A tyrosine on a β-strand, with acidic loop residues to one side and a lysine-bearing helix to the other, marked this site on RsmD, the 16S rRNA (guanine(966)-N(2))-methyltransferase from Bacillota.

The target sequence: MRVISGDRRGMQLKAVPGQSTRPTTDKVKESIFNMIGPYFDGGMMLDLYGGSGSIGIEAISRGMSHAILVDKDKKAIDTINANVKQARYEDEIDVYRNDSERALKAIVKKEHQFALIFLDPPYKNHRLDKELLFIAENKLLEKNGIIVVEHAFDEPLQEQYEELMCIREERYGDTMISLFEWKEQSE

The starting minibinder, 69 residues long: QRPLSASEAIAALAREAYRRGDIDLLHRLYRNRREFRPAGADDEVFEEIRAMIRRFHADWAKDLNEDDQ

The two are predicted to dock like this:
Amino acid sequence: MRVISGDRRGMQLKAVPGQSTRPTTDKVKESIFNMIGPYFDGGMMLDLYGGSGSIGIEAISRGMSHAILVDKDKKAIDTINANVKQARYEDEIDVYRNDSERALKAIVKKEHQFALIFLDPPYKNHRLDKELLFIAENKLLEKNGIIVVEHAFDEPLQEQYEELMCIREERYGDTMISLFEWKEQSE
Amino acid sequence: QRPLSASEAIAALAREAYRRGDIDLLHRLYRNRREFRPAGADDEVFEEIRAMIRRFHADWAKDLNEDDQ
Repeated sequence: MRVISGDRRGMQLKAVPGQSTRPTTDKVKESIFNMIGPYFDGGMMLDLYGGSGSIGIEAISRGMSHAILVDKDKKAIDTINANVKQARYEDEIDVYRNDSERALKAIVKKEHQFALIFLDPPYKNHRLDKELLFIAENKLLEKNGIIVVEHAFDEPLQEQYEELMCIREERYGDTMISLFEWKEQSE
Repeated sequence: QRPLSASEAIAALAREAYRRGDIDLLHRLYRNRREFRPAGADDEVFEEIRAMIRRFHADWAKDLNEDDQ
């Protein structure tokens, strides 16, 4: 796995050791960033299931200013830290070990919004509906922000969670990428 | 009053951003620090901004890290 574009293009990234894996391939990552970018002019992002840190590092490489990466798995946290240090993004990326739901509750207390939120839970995680609803209820997404959800194609999401609307879905094998944004108001 | 130097103007902007919690602006200033060098900004102001960023994230760490590790 490598950084595909931006300031760190071509950098090789370590994988999380010993995980039963479904890593986002370079091709899937490239497709995601083509849909949401391909480049950014600042903005804060959140990845609740950081894994190796690949998505967060790519986002910063492509111009985002700040990333919050969360994972509950210690091996993932160690891998993210190693990759962030190699990328020299210690000042741009903050890494926290926690459960996604606890992290969301703590984040609400900080009163900040994100331009990009990533939800790529491990296999057999069925909390996506609850987390999307929580993000919507607490308005954690900026007005023009995007939520990217990676989920199994046979575990469909709802079209809408309060005012968050699924605006695009793309299938990559057994994986679906679903994009959510705030529902457009009629004016 | 005399005009602010580039370093003074950037420091004022950074302190206001820090006061109101605008971490994105702090990161933008630091990430683009080389673009301010032609205007005369020096490294000391950007080390102050880096310290602000670190202090901001240390405050986040108190709430975001799992306690039982």

All structures and binding outcomes here were computed, not measured. The binder met the target with its second and third helices and the following loop, placing its L64 and N65 against that tyrosine, target Y96.

The first design made the change D59N in helix 3, where the aspartate had formed a salt bridge and a backbone hydrogen bond with target K110. Versus the start, it was predicted to bind worse. No reliable placement emerged, so blaming the lost charge was only an inference.

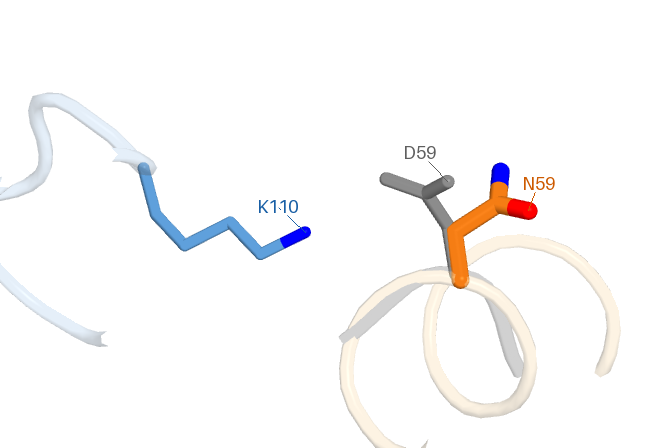
D59N beside target K110, with the old side chain gray, the new one orange and the target blue. Dashes in these pictures mark polar contacts in a single prediction; the discussion ignores those that don't recur across predictions.

D24R replaced a helix 2 aspartate that had hydrogen-bonded to target S65 and the backbone of target G43. With this change, modelled affinity fell sharply. The binder found no convincing position, perhaps because arginine was too long for this spot.

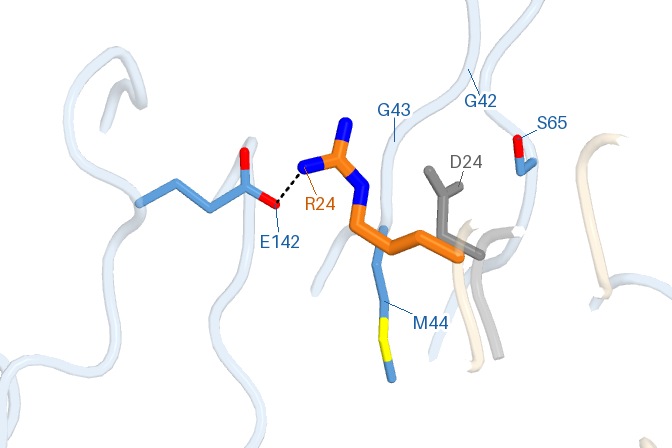
D24R among target G42, G43, M44, S65 and E142.

R31K, also in helix 2, altered an arginine that had paired with target D7 and bonded to the backbone of target I60 and M64. The computed interaction gained strength, making this the current lead. Lysine kept the I60 bond and lay against target G63, M64 and S65, without the D7 salt bridge in this model. Its slimmer tip may have fitted that loop better.

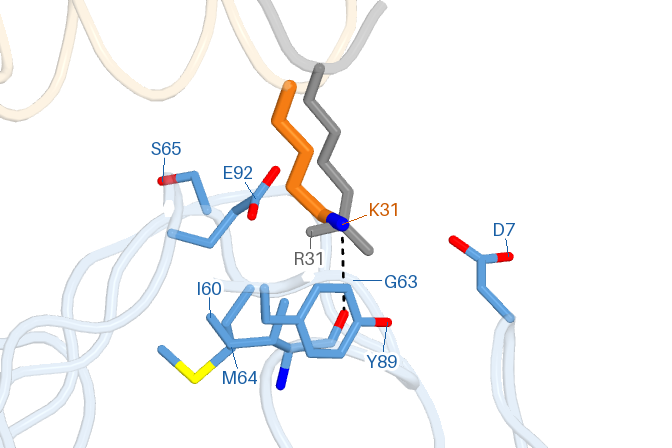
R31K near target D7, I60, G63, M64 and S65.

Next came I23P/Y30W/P38A/N65D. Binder I23 had touched target H112, binder Y30 target D91, and binder N65 target Y96 and R97, while binder P38 had no lasting contact. The design probably bound better, by prediction, and all four changes were carried forward. The new proline rested on target M44 and H112, and the tryptophan spanned target D91 and E92, hydrogen-bonding to the latter. Contacts at 38 and 65 were unchanged. Broader packing may have helped, but no change could be credited alone.

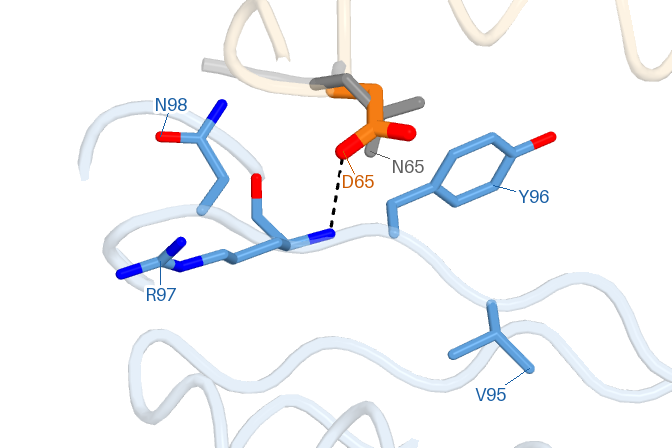
N65D alongside target V95, Y96, R97 and N98.

R28A shortened a helix 2 arginine that had bonded to the backbone of target D41 and lain over target G42. This was computed to be strongly unfavorable. Alanine merely grazed target S65, presumably lacking both the reach and the hydrogen-bond donors to hold the loop.

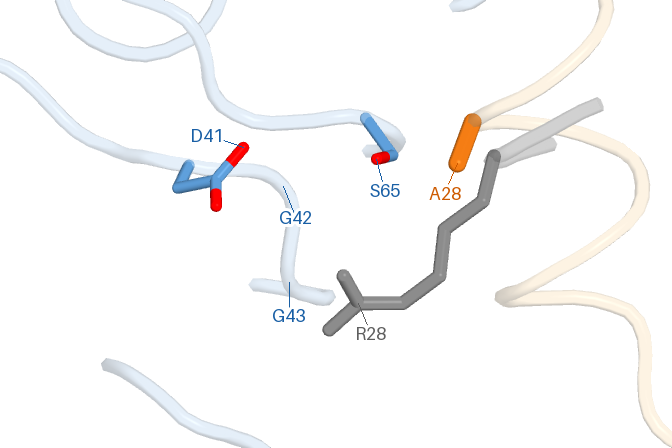
R28A with target D41, G42, G43 and S65.

K31Y exchanged a lysine that, in the current lead, paired with target D7, bonded to the backbone of target I60 and touched target G63 and S65. Predicted affinity went far down. Tyrosine kept those partners, but the salt bridge became a hydrogen bond, and binder E66 lost its salt bridges to target R97 and R102. A rigid, neutral ring may have shifted the binder.

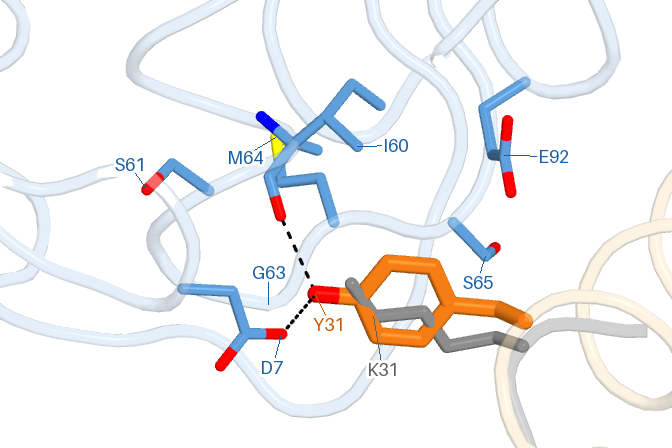
K31Y near target D7, I60, G63 and S65.

R50F replaced a helix 3 arginine that had lain against target D91 in a salt bridge. Versus the current lead, it was expected to bind far worse. The complex could not be modelled with confidence, plausibly because phenylalanine offered the carboxylate neither charge nor hydrogen bonds.

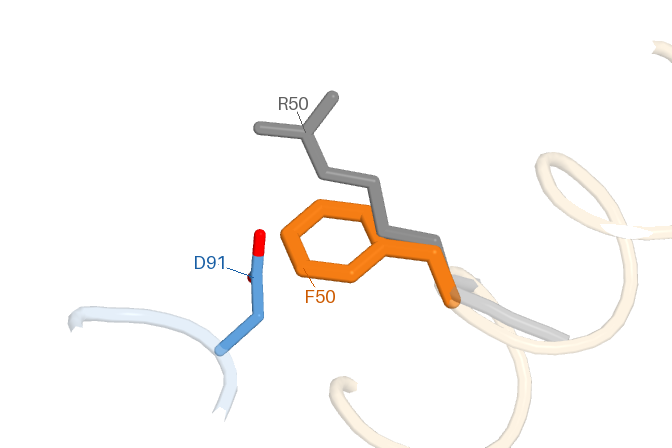
R50F by target D91, with the variant overlaid on the earlier design's pose.

P23Y/R28I/D63W/D65E altered residues that had contacted, respectively, target M44 and H112, D41 and G42, K110, and Y96 and R97. With these changes, computed affinity dropped steeply, and no dependable arrangement was found. Losing binder R28 may have been enough, though the salt bridge from binder D63 was also removed.

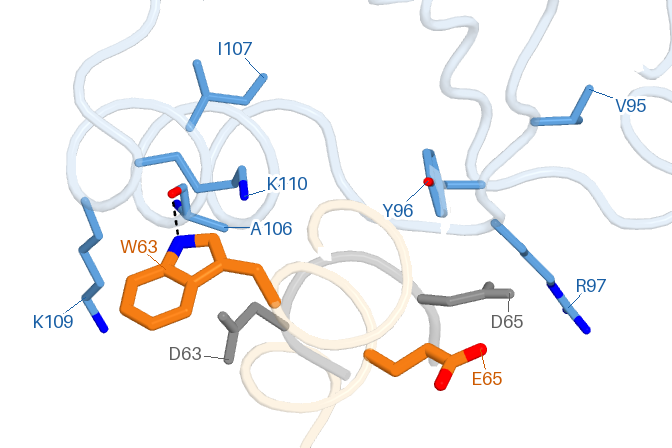
D63W/D65E with target Y96, R97, A106, I107 and K110.

D24I removed an aspartate that now rested on target M44, near the like charge of target E142. The modelled interaction lost strength against the current lead. Isoleucine still touched target M44, but binder P23 no longer did. Together with D24R, this suggested that a small polar side chain mattered more here than relieving repulsion.

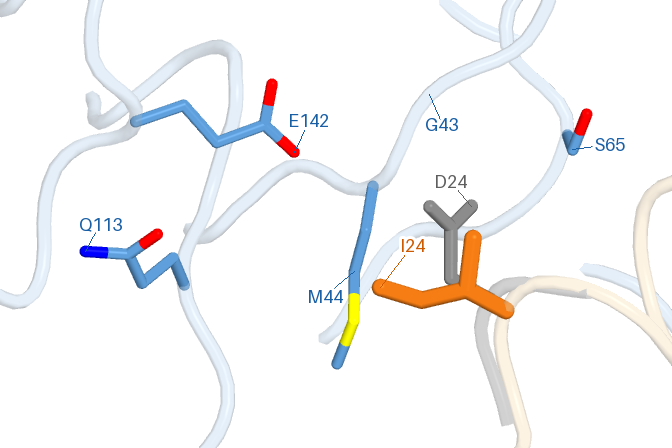
D24I among target G43, M44, S65, Q113 and E142.

In R28Q/R33F/A61W/D65A, binder R28 had held the target D41 backbone, binder R33 had paired with target E92, and the other two had touched target Y96. The design probably bound far worse, according to the prediction. Its placement was uncertain, so lost arginine contacts and crowding by tryptophan remained untested explanations.

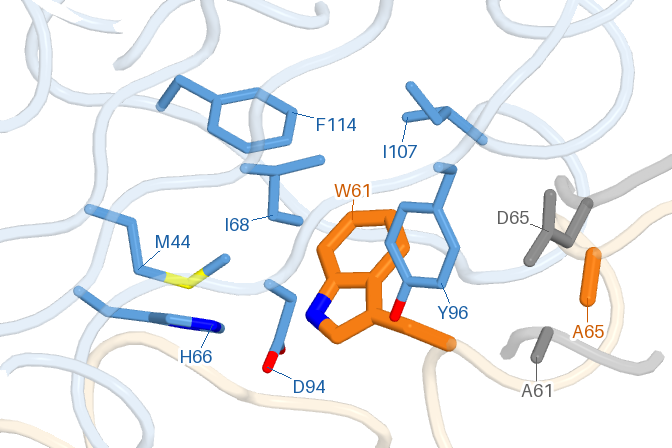
A61W/D65A near target H66, I68, D94 and Y96, overlaid on the earlier design's pose.

D24Y/R28H/R54S/D59E revisited the contacts with target M44, D41 and G42, along with salt bridges from binder R54 to target D91 and binder D59 to target K110. The set was predicted to be highly unfavorable. Tyrosine gained a bond to the target G43 backbone, but histidine only brushed target S65, serine held nothing steadily, and glutamate scarcely reached target K110. The losses apparently outweighed the gain.

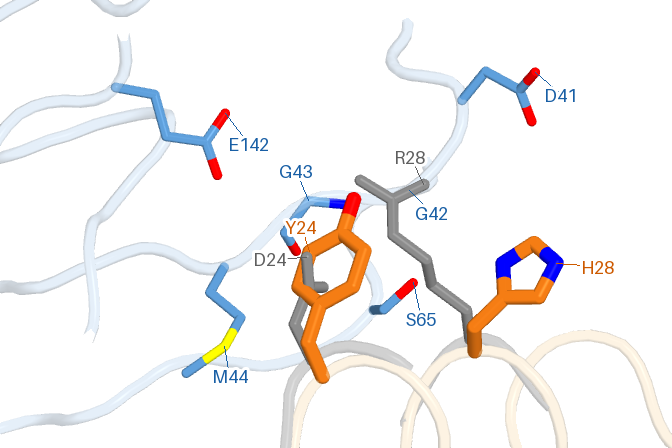
D24Y/R28H with target D41, G42, G43, M44 and S65.

H57K replaced a helix 3 histidine that had pressed against target D94 and Y96 and hydrogen-bonded to both. Predicted affinity went up, and this became the current lead. Lysine lay along target D94 and made a backbone hydrogen bond to target Y96. The contacts did not explain the gain, though positive charge may have suited the acidic surroundings.

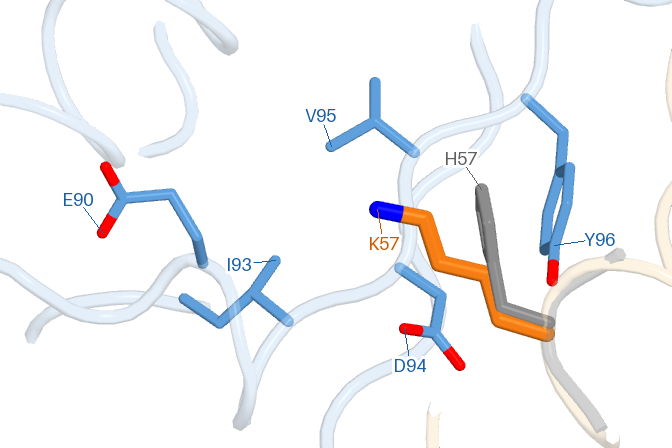
H57K beside target E90, I93, D94, V95 and Y96.

R28M/K57H/A61G/D65G changed the arginine on the target D41 loop and three residues around target Y96. Versus the new lead, it was computed to bind far worse, with no trustworthy binding geometry. It removed R28 and undid H57K, and the glycines may also have loosened the end of helix 3.

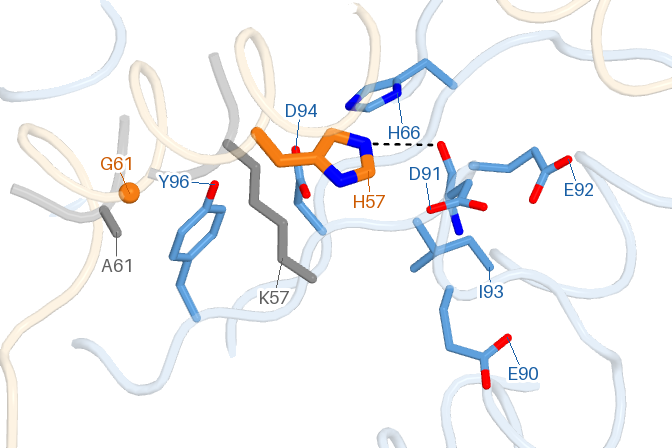
K57H/A61G near target H66, D91, D94 and Y96.

In R28Y/R54H/E66D/D67W, the arginines had engaged target D41 and D91, both acidic residues had paired with target R97, and binder E66 also with target R102. With these changes, expected affinity declined. Tyrosine hydrogen-bonded to target D41 and histidine to target D91, aspartate kept the R102 pairing, and tryptophan spread over target K72, R97, N98 and D99. The added packing seemingly could not repay the lost salt bridges and backbone bonds.

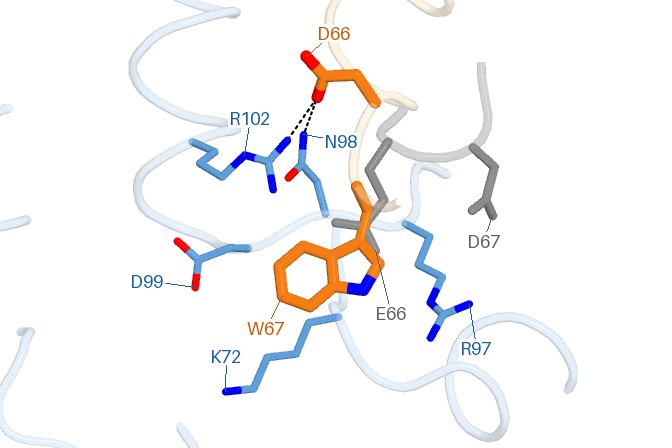
E66D/D67W with target K72, R97, N98, D99 and R102.

D59E lengthened an aspartate that by now only skimmed target K110. The predicted interaction kept about the strength of the current lead, and the change was not adopted. Glutamate's contact was equally faint. Read beside D59N, this hinted that charge mattered more than length.

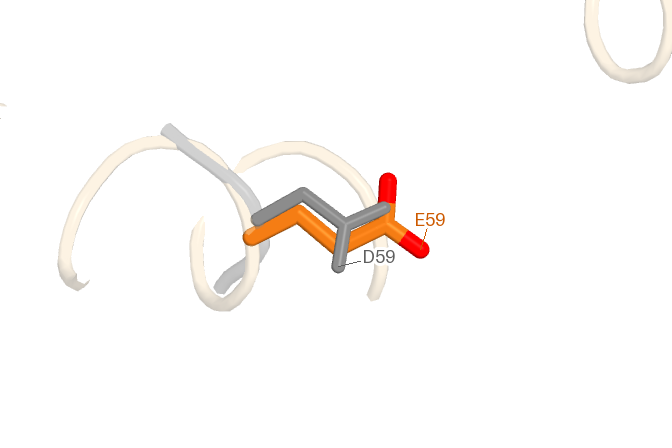
D59E, with no target residue near enough to be drawn.

K57R swapped the lysine contacting target D94 and Y96 for another cation. As modelled, the design probably bound about equally, and lysine stayed. Arginine added a salt bridge to target D94 and a bond to the target E90 backbone, while binder E66 lost its pairing with target R97. Either positive side chain seemed to serve.

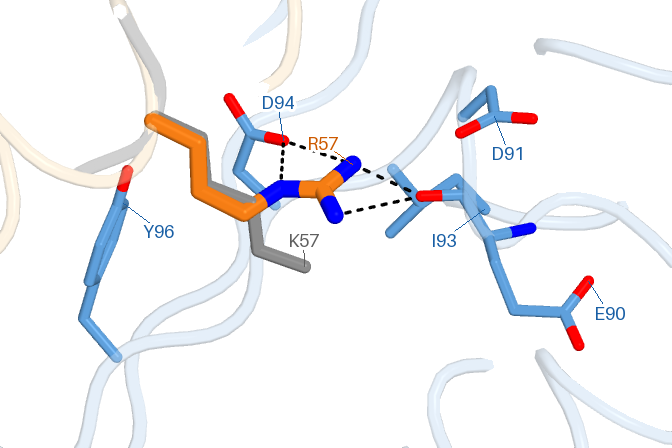
K57R beside target E90, D91, I93, D94 and Y96.

The best design overall carried I23P/Y30W/R31K/P38A/H57K/N65D. Its interface was modelled confidently, and it was predicted to bind far better than the start.

Its sequence: QRPLSASEAIAALAREAYRRGDPDLLHRLWKNRREFRAAGADDEVFEEIRAMIRRFKADWAKDLDEDDQ

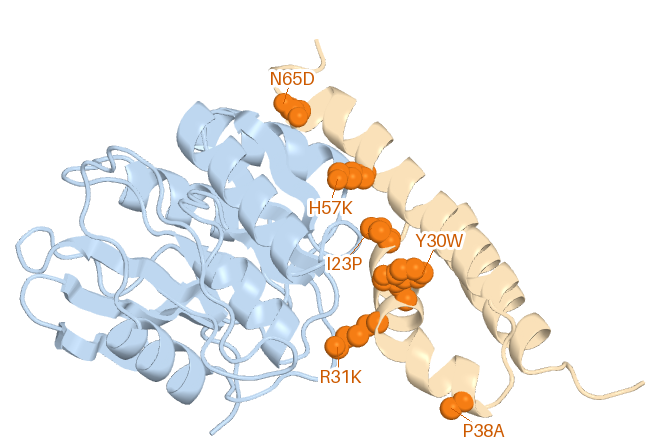
The final complex, with the target pale blue, the binder pale orange and side chains differing from the start as orange spheres.

The predictions favored a binder that faced the target's acidic residues and loop backbone with long, positive side chains: R28 at target D41, K31 at the target G63 loop, R50 at target D91, and lysine or arginine at 57 by target D94. They also favored aspartate at binder position 24 and an acidic residue at 59.

Other supports were never tested singly. Binder P23, W30, W60 and L64 supplied packing, the last against target Y96. Binder R33 and R54 paired with target E92 and D91, and binder D63, E66 and D67 met the positive charges of target K110, R97 and R102.

The predictions disfavored aromatic rings at binder positions 31 and 50, arginine or isoleucine at 24, a neutral amide at 59, and every design that gave up R28.